The binder covers a patch of bacterial 3-dehydroquinate dehydratase made up of the N-terminal tail, one face of a helix, and the loop and strand that follow that helix. The binder is a nanobody, numbered sequentially along its chain rather than by an antibody scheme. All structures and outcomes here are computed, and none has been tested in the laboratory.

Target sequence: MNGAFDMTKVLVVHGAGINMRGKFQVEIFGTATMDDYTKQINEYASALGVEVEIFHSNIEGEVINKFYEAHEEGFDGAIINPAGYSSGHPALAAAITQVSFPTIEVHISNPAARGGSSEIAPACKGVITGFGLFGYNIALKGILDMSS

Starting nanobody: QVQLVESGGGSVQAGGSLRLSCVASGDTLSIAAIGWFRQAPGKEREGVAALNLIRGSIYYADSVKGRFTVSLDNAKNTVYLQMNSLKPEDTALYYCAANVRVIDENGNNKIKKYWGQGTQVTVSA

Here is the predicted structure of the unmutated complex.
Amino acid sequence: MNGAFDMTKVLVVHGAGINMRGKFQVEIFGTATMDDYTKQINEYASALGVEVEIFHSNIEGEVINKFYEAHEEGFDGAIINPAGYSSGHPALAAAITQVSFPTIEVHISNPAARGGSSEIAPACKGVITGFGLFGYNIALKGILDMSS
Amino acid sequence: QVQLVESGGGSVQAGGSLRLSCVASGDTLSIAAIGWFRQAPGKEREGVAALNLIRGSIYYADSVKGRFTVSLDNAKNTVYLQMNSLKPEDTALYYCAANVRVIDENGNNKIKKYWGQGTQVTVSA
Repeated sequence: MNGAFDMTKVLVVHGAGINMRGKFQVEIFGTATMDDYTKQINEYASALGVEVEIFHSNIEGEVINKFYEAHEEGFDGAIINPAGYSSGHPALAAAITQVSFPTIEVHISNPAARGGSSEIAPACKGVITGFGLFGYNIALKGILDMSS
Repeated sequence: QVQLVESGGGSVQAGGSLRLSCVASGDTLSIAAIGWFRQAPGKEREGVAALNLIRGSIYYADSVKGRFTVSLDNAKNTVYLQMNSLKPEDTALYYCAANVRVIDENGNNKIKKYWGQGTQVTVSA
């Protein structure tokens, strides 16, 4: 009994510095705080019938461990907003590549419009930028489609 | 929290029909999926039919497709399982189950599963 009854389970990871959203770089990322992100993501998840676990750490090793824990627990997908982990973190990119589920990268703004890029993106199934918090809704729908 | 109460089980000869009912009460607006499972003696519990109330999708086990129909009466908070062309291998204890959206201590959207007591279906040759 799977497709109609079983619920999709998604890890949502917020990378280094997300805990300061609403305080730093408000002209780029807006006024929403990490608590506001959490509230909105859970509203999207509830409406879509998706279980979520939302996790943030400024310690790369804790994020890597969280991906491996999700792998062992049989999660169906992940979303990462890497922020400060976007460059210089090959161990995190490796973990994302190794786990059994796809990861979708999300950014509030469009880093490419500011000359930015992500070294996490090659490990991800897809990348969503520039849609604000709605990017999480798009990512959740993407994971639902891939797991159904 | 949600309570589920099954009824409509009984004994029938092969080829016959039964309709099971599952009445849901409590926080029924938080139900995301609801469906039927069965367990025959000495076997593992298996899914039979289900409705996803968020996406509107329907599931049937291959063994019951074309014979069983799941449906919902929103006004009565009741899910039905119409079982036609019953076979002896359909003999089992039938359970209603619901996946219910809850918010955990960390504010995350989680799913909690609730079970009914079960109703016996016996199909004689």

At the start, target Phe5 lies among binder Ala33, Phe37, Ala50, Ala97, Asn99 and Lys113, while the binder's CDR3 loop reaches across the helix to the strand. Each mutant is made from the parent, the best design so far, and compared with it. Substitutions always refer to the binder.

What does G107L+N108L do in CDR3? It comes out far behind in the prediction. In the parent, the backbone of Gly107 hydrogen-bonds to target Asn42, and binder Asn108 grazes the strand. The mutant cannot be placed reliably on the target. Glycine may permit a turn that leucine strains, but the two substitutions are not separated.

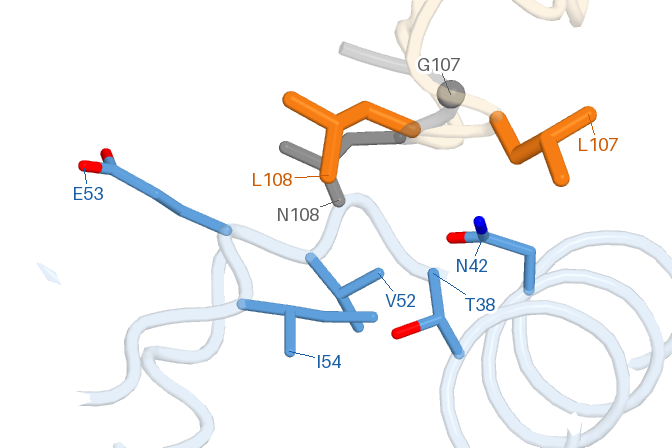
G107L and N108L near target Asn42, Val52 and Glu53, with old side chains gray, new ones orange and target residues blue. Dashes in these pictures mark polar contacts in a single prediction; the description keeps to bonds found in a majority of the models.

How does A33I+I54M+R55M+N108W fare? This set is expected to hurt badly. Binder Ala33 originally rests against target Phe5 and binder Ile54 against target Leu48, while the other two positions only skim the surface. No dependable arrangement emerges for the mutant. Isoleucine could crowd the phenylalanine ring, though any of the four substitutions may contribute.

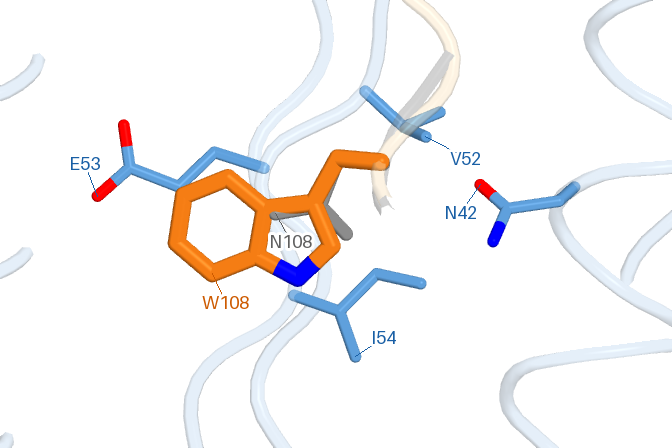
N108W beside target Asn42, Val52, Glu53 and Ile54.

What follows from I58M+A97L+N109Q+I111H? The prediction puts it far behind. Binder Gln109 keeps the backbone pairing with target Val52 but loses asparagine's hydrogen bond to the backbone of target Val50, perhaps because its amide reaches too far. Binder Leu97 still meets target Phe5, His111 spreads onto the target loop, and Met58 finds no lasting partner. Elsewhere, binder Asn52 and Lys113 let go of the tail, although Lys110 gains a salt bridge to target Glu53.

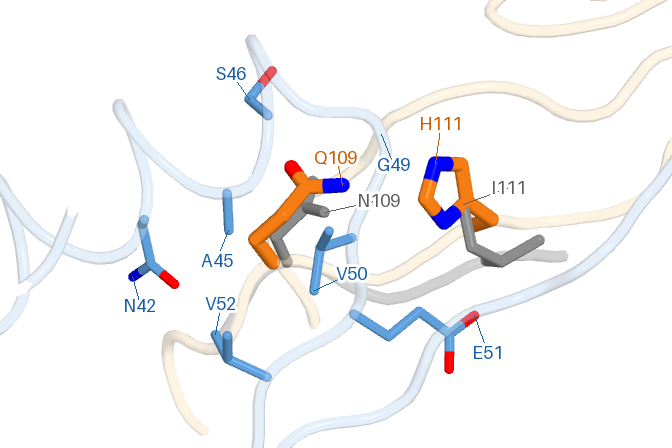
N109Q and I111H with target Asn42, Ser46, Val50, Glu51 and Val52.

Where does G35N+Y59W land? It comes out about level, so the parent stays. Both positions, in CDR1 and CDR2, go from brushing the tail to lying against target Phe5. Meanwhile binder Ala33 loses that ring and Asn52 loses target Ala4. The gains, which include polar contacts from binder Lys110 and Lys113, may simply offset the losses.

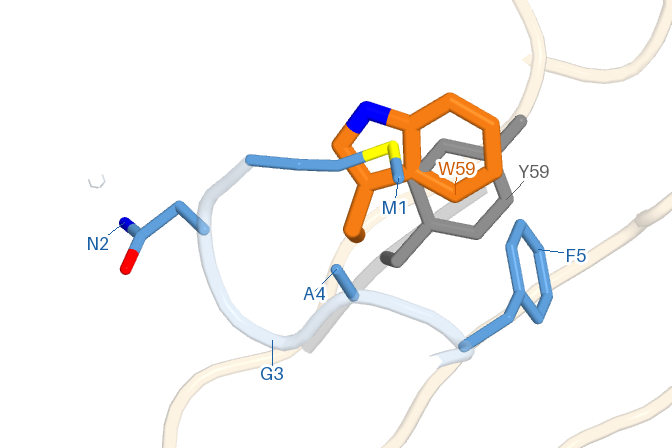
Y59W beside the target's tail, Met1 through Phe5.

What about S57V+N99V? It falls far behind in the prediction, with no settled position on the target. Binder Ser57 only grazes target Ala4, but binder Asn99 hydrogen-bonds to the backbone of target Phe5 and touches target Met7. A valine side chain cannot make that bond, which is a plausible cause.

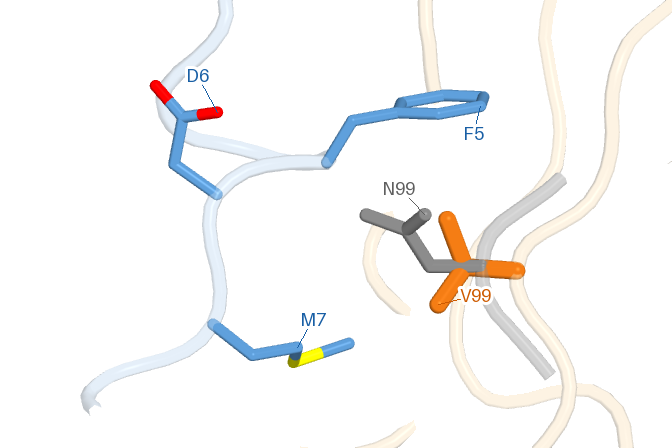
N99V next to target Phe5, Asp6 and Met7.

How does G35Y+N99S compare? This pair is expected to hurt greatly, and its placement is uncertain. Serine is polar but may be too short to replace the bond from binder Asn99 to the tail's backbone. Tyrosine also puts a large ring where binder Gly35 sits at the edge of target Phe5.

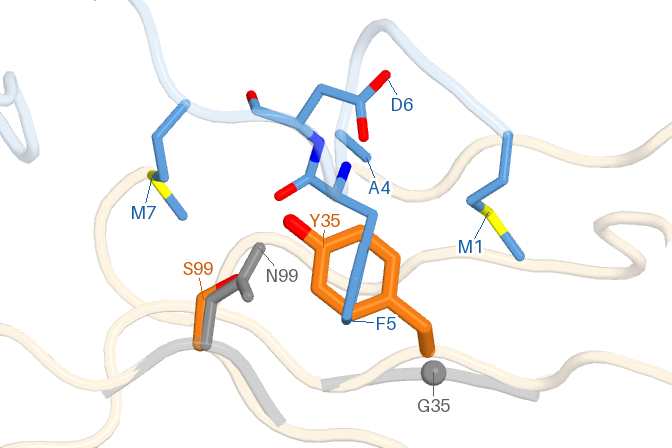
G35Y and N99S laid onto the parent's pose, near target Met1, Phe5 and Met7.

What happens with G35P+A50Y+S57A+Y59F? The mutant ends up far behind, without a trustworthy predicted complex. In the parent, Ala50 directly contacts target Phe5, and the other three positions lightly border the tail. Tyrosine at 50 might take up the ring's space, and proline at 35 might disturb the nanobody's own strand.

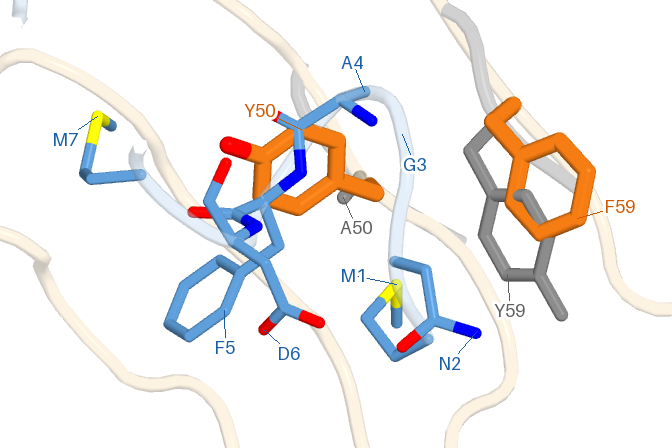
A50Y and Y59F overlaid on the parent's pose, with target Met1 through Met7.

What does I54L+Y59L do in CDR2? It comes out ahead in the prediction and becomes the parent. Binder Leu59 settles against target Met1, Gly3 and Ala4, a stretch that tyrosine only brushes, and binder Ala61 also reaches target Met1. Binder position 54 loosens its contact with target Leu48, and Asn52 loses target Ala4. Closer nonpolar contact with the tip of the tail could explain the gain, but neither substitution is tested alone.

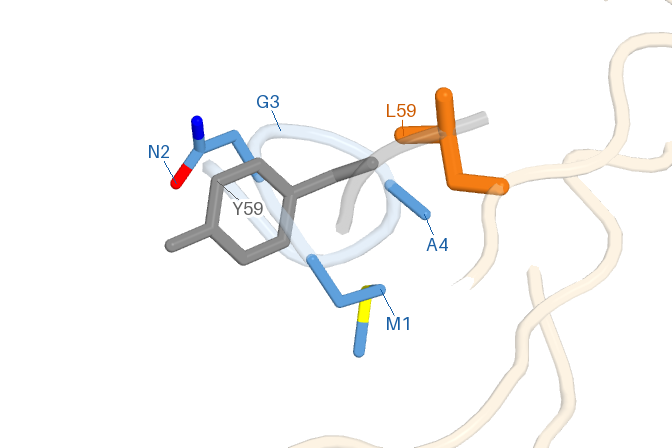
Y59L alongside target Met1, Asn2, Gly3 and Ala4.

How does G56D+S57T+L59Y+N108H fare? It is expected to help, and all four substitutions carry forward. In this parent, Asn108 already lies against target Val52 and Glu53 and hydrogen-bonds to the backbone of target Ile54. Histidine keeps those contacts and also leans on that isoleucine, as suits a flat ring with polar atoms. Binder positions 56 and 57 have no lasting contact before or after. Restoring Tyr59 gives up leucine's close fit to the tail, so that fit seems dispensable.

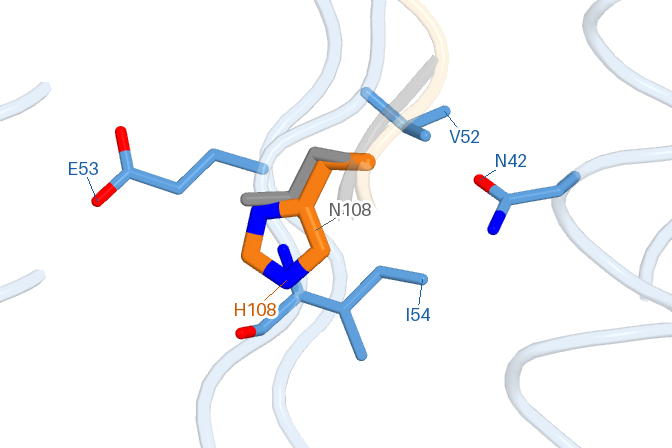
N108H beside target Asn42, Val52, Glu53 and Ile54.

What comes of T57N+I111S? The prediction places it ahead, making it the new parent. Binder Asn57 reaches target Ala4, whereas threonine has no steady partner. Binder Ser111 gives up target Gly49 but stays against target Met7 and Glu51, adding a side-chain hydrogen bond to the glutamate alongside its backbone one. Binder Lys110 forms a salt bridge with target Glu53, although binder Asp104 now brings a like charge nearby. A hydroxyl suits this acidic strand, but the credit may belong to either substitution.

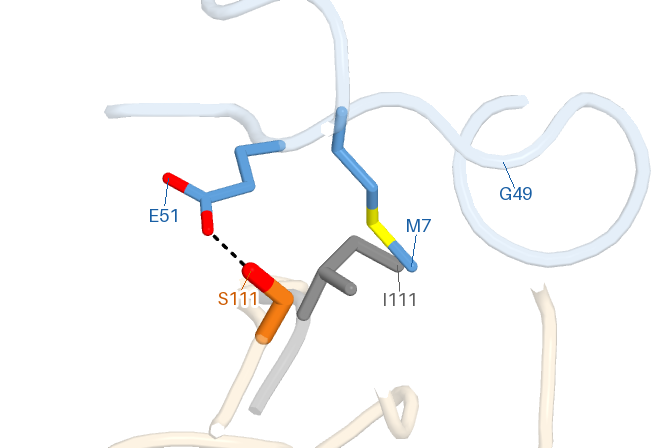
I111S with target Met7, Gly49 and Glu51.

Where does A32S+A33G+A50N+L54Y land? It comes out far behind, and the prediction finds no reliable fit. Binder Ala33 and Ala50 offer methyl groups to target Phe5, while the other two positions make only glancing contact. Removing one methyl and swapping the other for a polar side chain probably makes a poorer pocket for the ring.

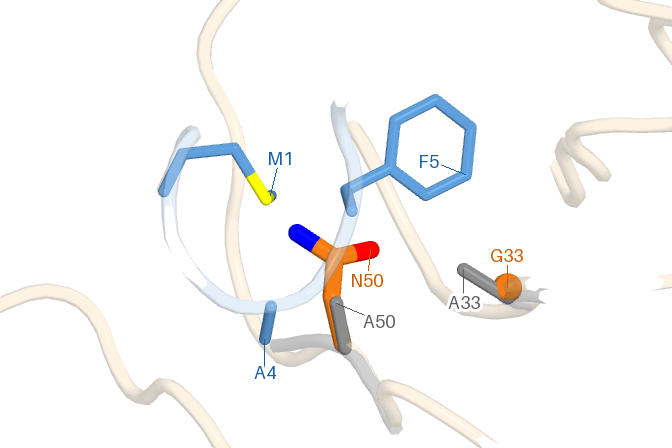
A33G and A50N laid onto the parent's pose, near target Met1, Ala4 and Phe5.

What is the effect of A33V+L54E+H108N+K110Q? It is expected to hurt severely, leaving the binding position unresolved. Glutamine lacks the charge that pairs binder Lys110 with target Glu53, and valine adds bulk beside target Phe5. Glutamate brings a charge to the end of the target helix. Asn108 occurs in earlier parents, so it is an unlikely sole cause.

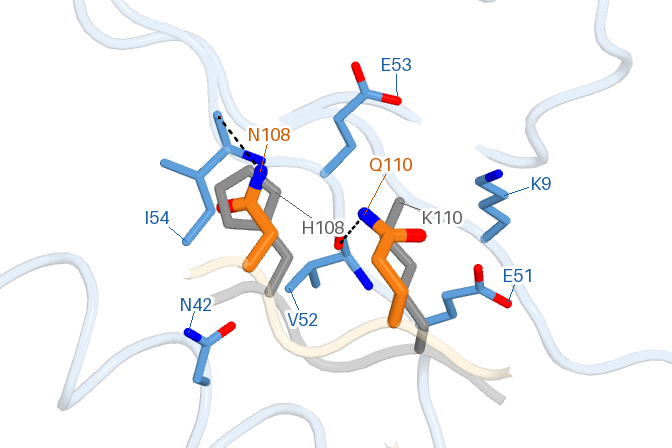
H108N and K110Q near target Lys9 and the strand from Glu51 to Ile54.

How about I34T+A50L+R101H+K110Y? This mutant trails far behind in the prediction and has no convincing placement. Binder Arg101 spans target Met7 and Ser46 and bonds to the serine's backbone, a reach histidine may lack. Tyrosine cannot keep the salt bridge to target Glu53, and the other two substitutions alter the surroundings of target Phe5. No single cause stands out.

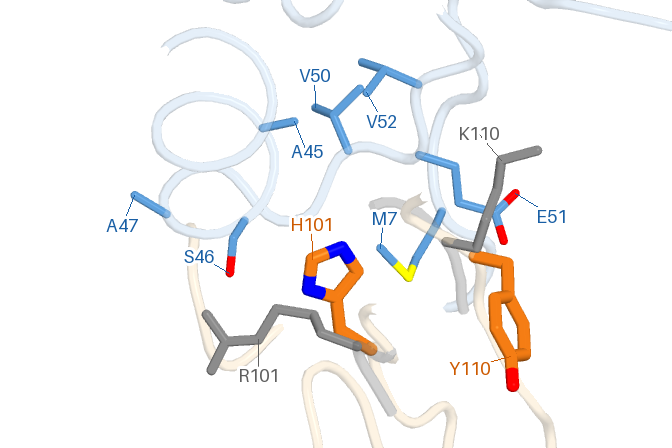
R101H and K110Y with target Met7, Ser46, Glu51 and Val52.

What does N109T+K110F do along the strand? It comes out far behind, with no well-defined predicted complex. Binder Asn109 nestles against target Asn42, Ala45 and Ser46 while bonding to the backbones of target Val50 and Val52. The shorter, branched threonine may fit this junction poorly, and phenylalanine removes the positive charge facing target Glu53.

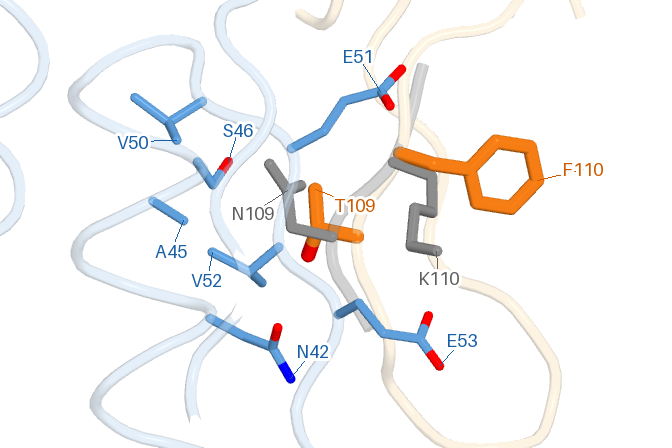
N109T and K110F overlaid on the parent's pose, near target Asn42, Ser46, Val50 and Glu53.

How does L54Y+A98V compare? It comes out behind in the prediction. Where binder Leu54 only skims the end of the helix, tyrosine lies against target Ala47, Leu48 and Gly49 and bonds to the backbone of target Ser46. However, binder Arg101 shifts its bond from that backbone to the serine's side chain, and binder Arg55 loses its bond to target Leu48. Position 98 stays marginal to target Phe5. The new contacts may displace more useful ones.

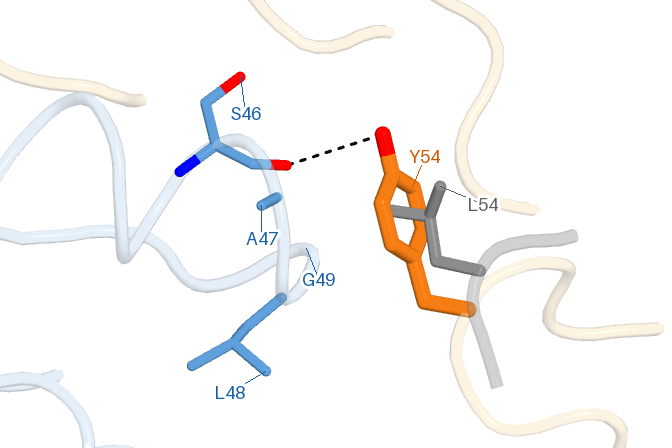
L54Y beside target Ser46, Ala47, Leu48 and Gly49.

What happens with N109Y+S111I? The pair is expected to hurt a great deal, and the mutant's position is indeterminate. Isoleucine removes the hydroxyl that bonds to target Glu51, but earlier parents accommodate it. Suspicion therefore falls more on binder Tyr109, which may be too large for asparagine's place between the target helix and strand.

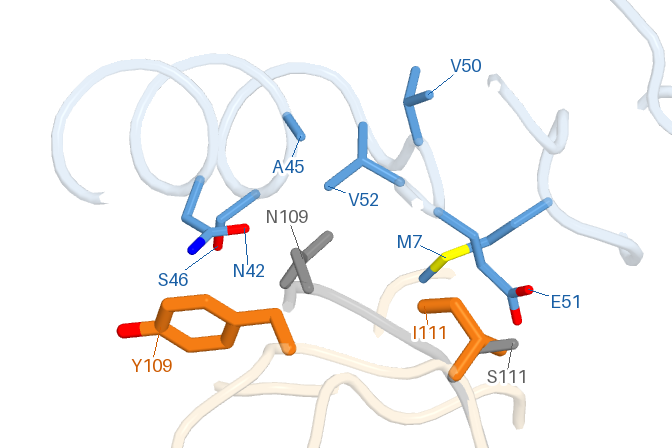
N109Y and S111I laid onto the parent's pose, with target Met7, Ala45, Ser46 and Glu51.

What follows from L54E+V100I? The prediction leaves it far behind. Binder Glu54 touches target Gly49, which leucine only grazes, and position 100 remains without a steady contact. Binder Phe37 loses target Met1 and binder Asn57 loses target Ala4. A looser hold on the tail may matter, but the contacts do not readily explain so large a drop.

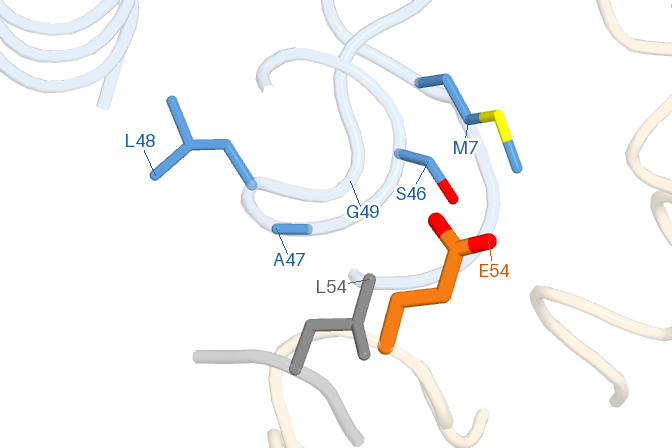
L54E near target Met7 and Ser46 through Gly49.

Where does A97I+S111G land? It is expected to make little difference, and the parent is kept. Binder Ile97 meets target Phe5 as alanine does. Binder Gly111 loses serine's side-chain contacts with target Met7 and Glu51 but retains the backbone bond to the glutamate. That bond may be what matters most here, unless Ile97 is compensating.

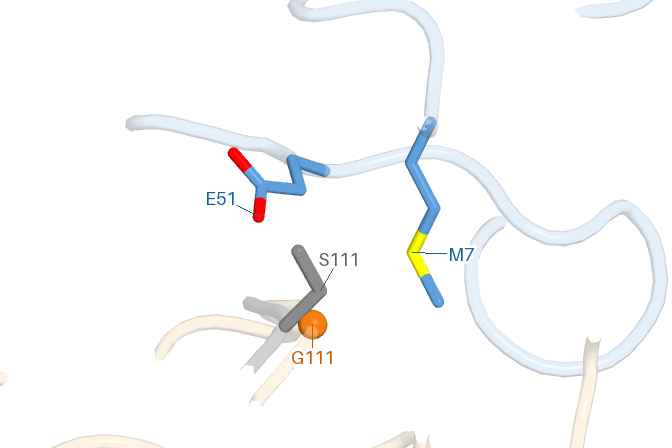
S111G with target Met7 and Glu51.

The best design overall is the parent established by T57N+I111S. It differs from the starting nanobody by I54L+G56D+S57N+N108H+I111S and comes out far ahead of it, with a confidently predicted interface.

Final nanobody: QVQLVESGGGSVQAGGSLRLSCVASGDTLSIAAIGWFRQAPGKEREGVAALNLLRDNIYYADSVKGRFTVSLDNAKNTVYLQMNSLKPEDTALYYCAANVRVIDENGHNKSKKYWGQGTQVTVSA

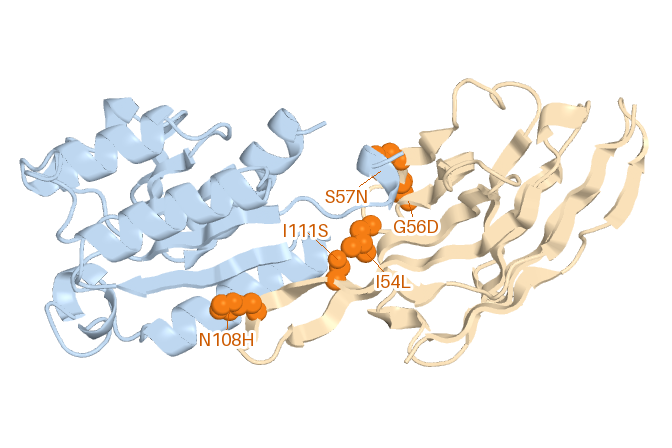
The final complex, with the target pale blue, the binder pale orange and side chains that differ from the start as orange spheres.

The predictions favor a binder that cradles target Phe5 while pairing CDR3 with the target strand. Around the ring, they favor alanine at binder positions 33 and 50, the aromatic Phe37, a nonpolar residue at 97, and Asn99 to bond with the tail's backbone. Along the helix and strand, they favor binder Gly107, a hydrogen-bonding residue such as histidine at 108, the compact amide of Asn109, and a positive Lys110 facing target Glu53. Serine suits binder position 111, though its backbone may count for more than its hydroxyl. Binder Arg55 and Arg101 supply long side chains that reach the target backbone near the end of the helix, and binder Asn52 and Asn57 cover target Ala4.

The predictions disfavor mutants that resize the alanines at 33 and 50, replace Asn99 or Asn109, remove the charge at 110, or put glutamate or tyrosine at binder position 54. Because every mutant combines substitutions, these preferences are inferences. Added contact is no guarantee of predicted gain, especially when it comes at the cost of existing hydrogen bonds to the target's backbone.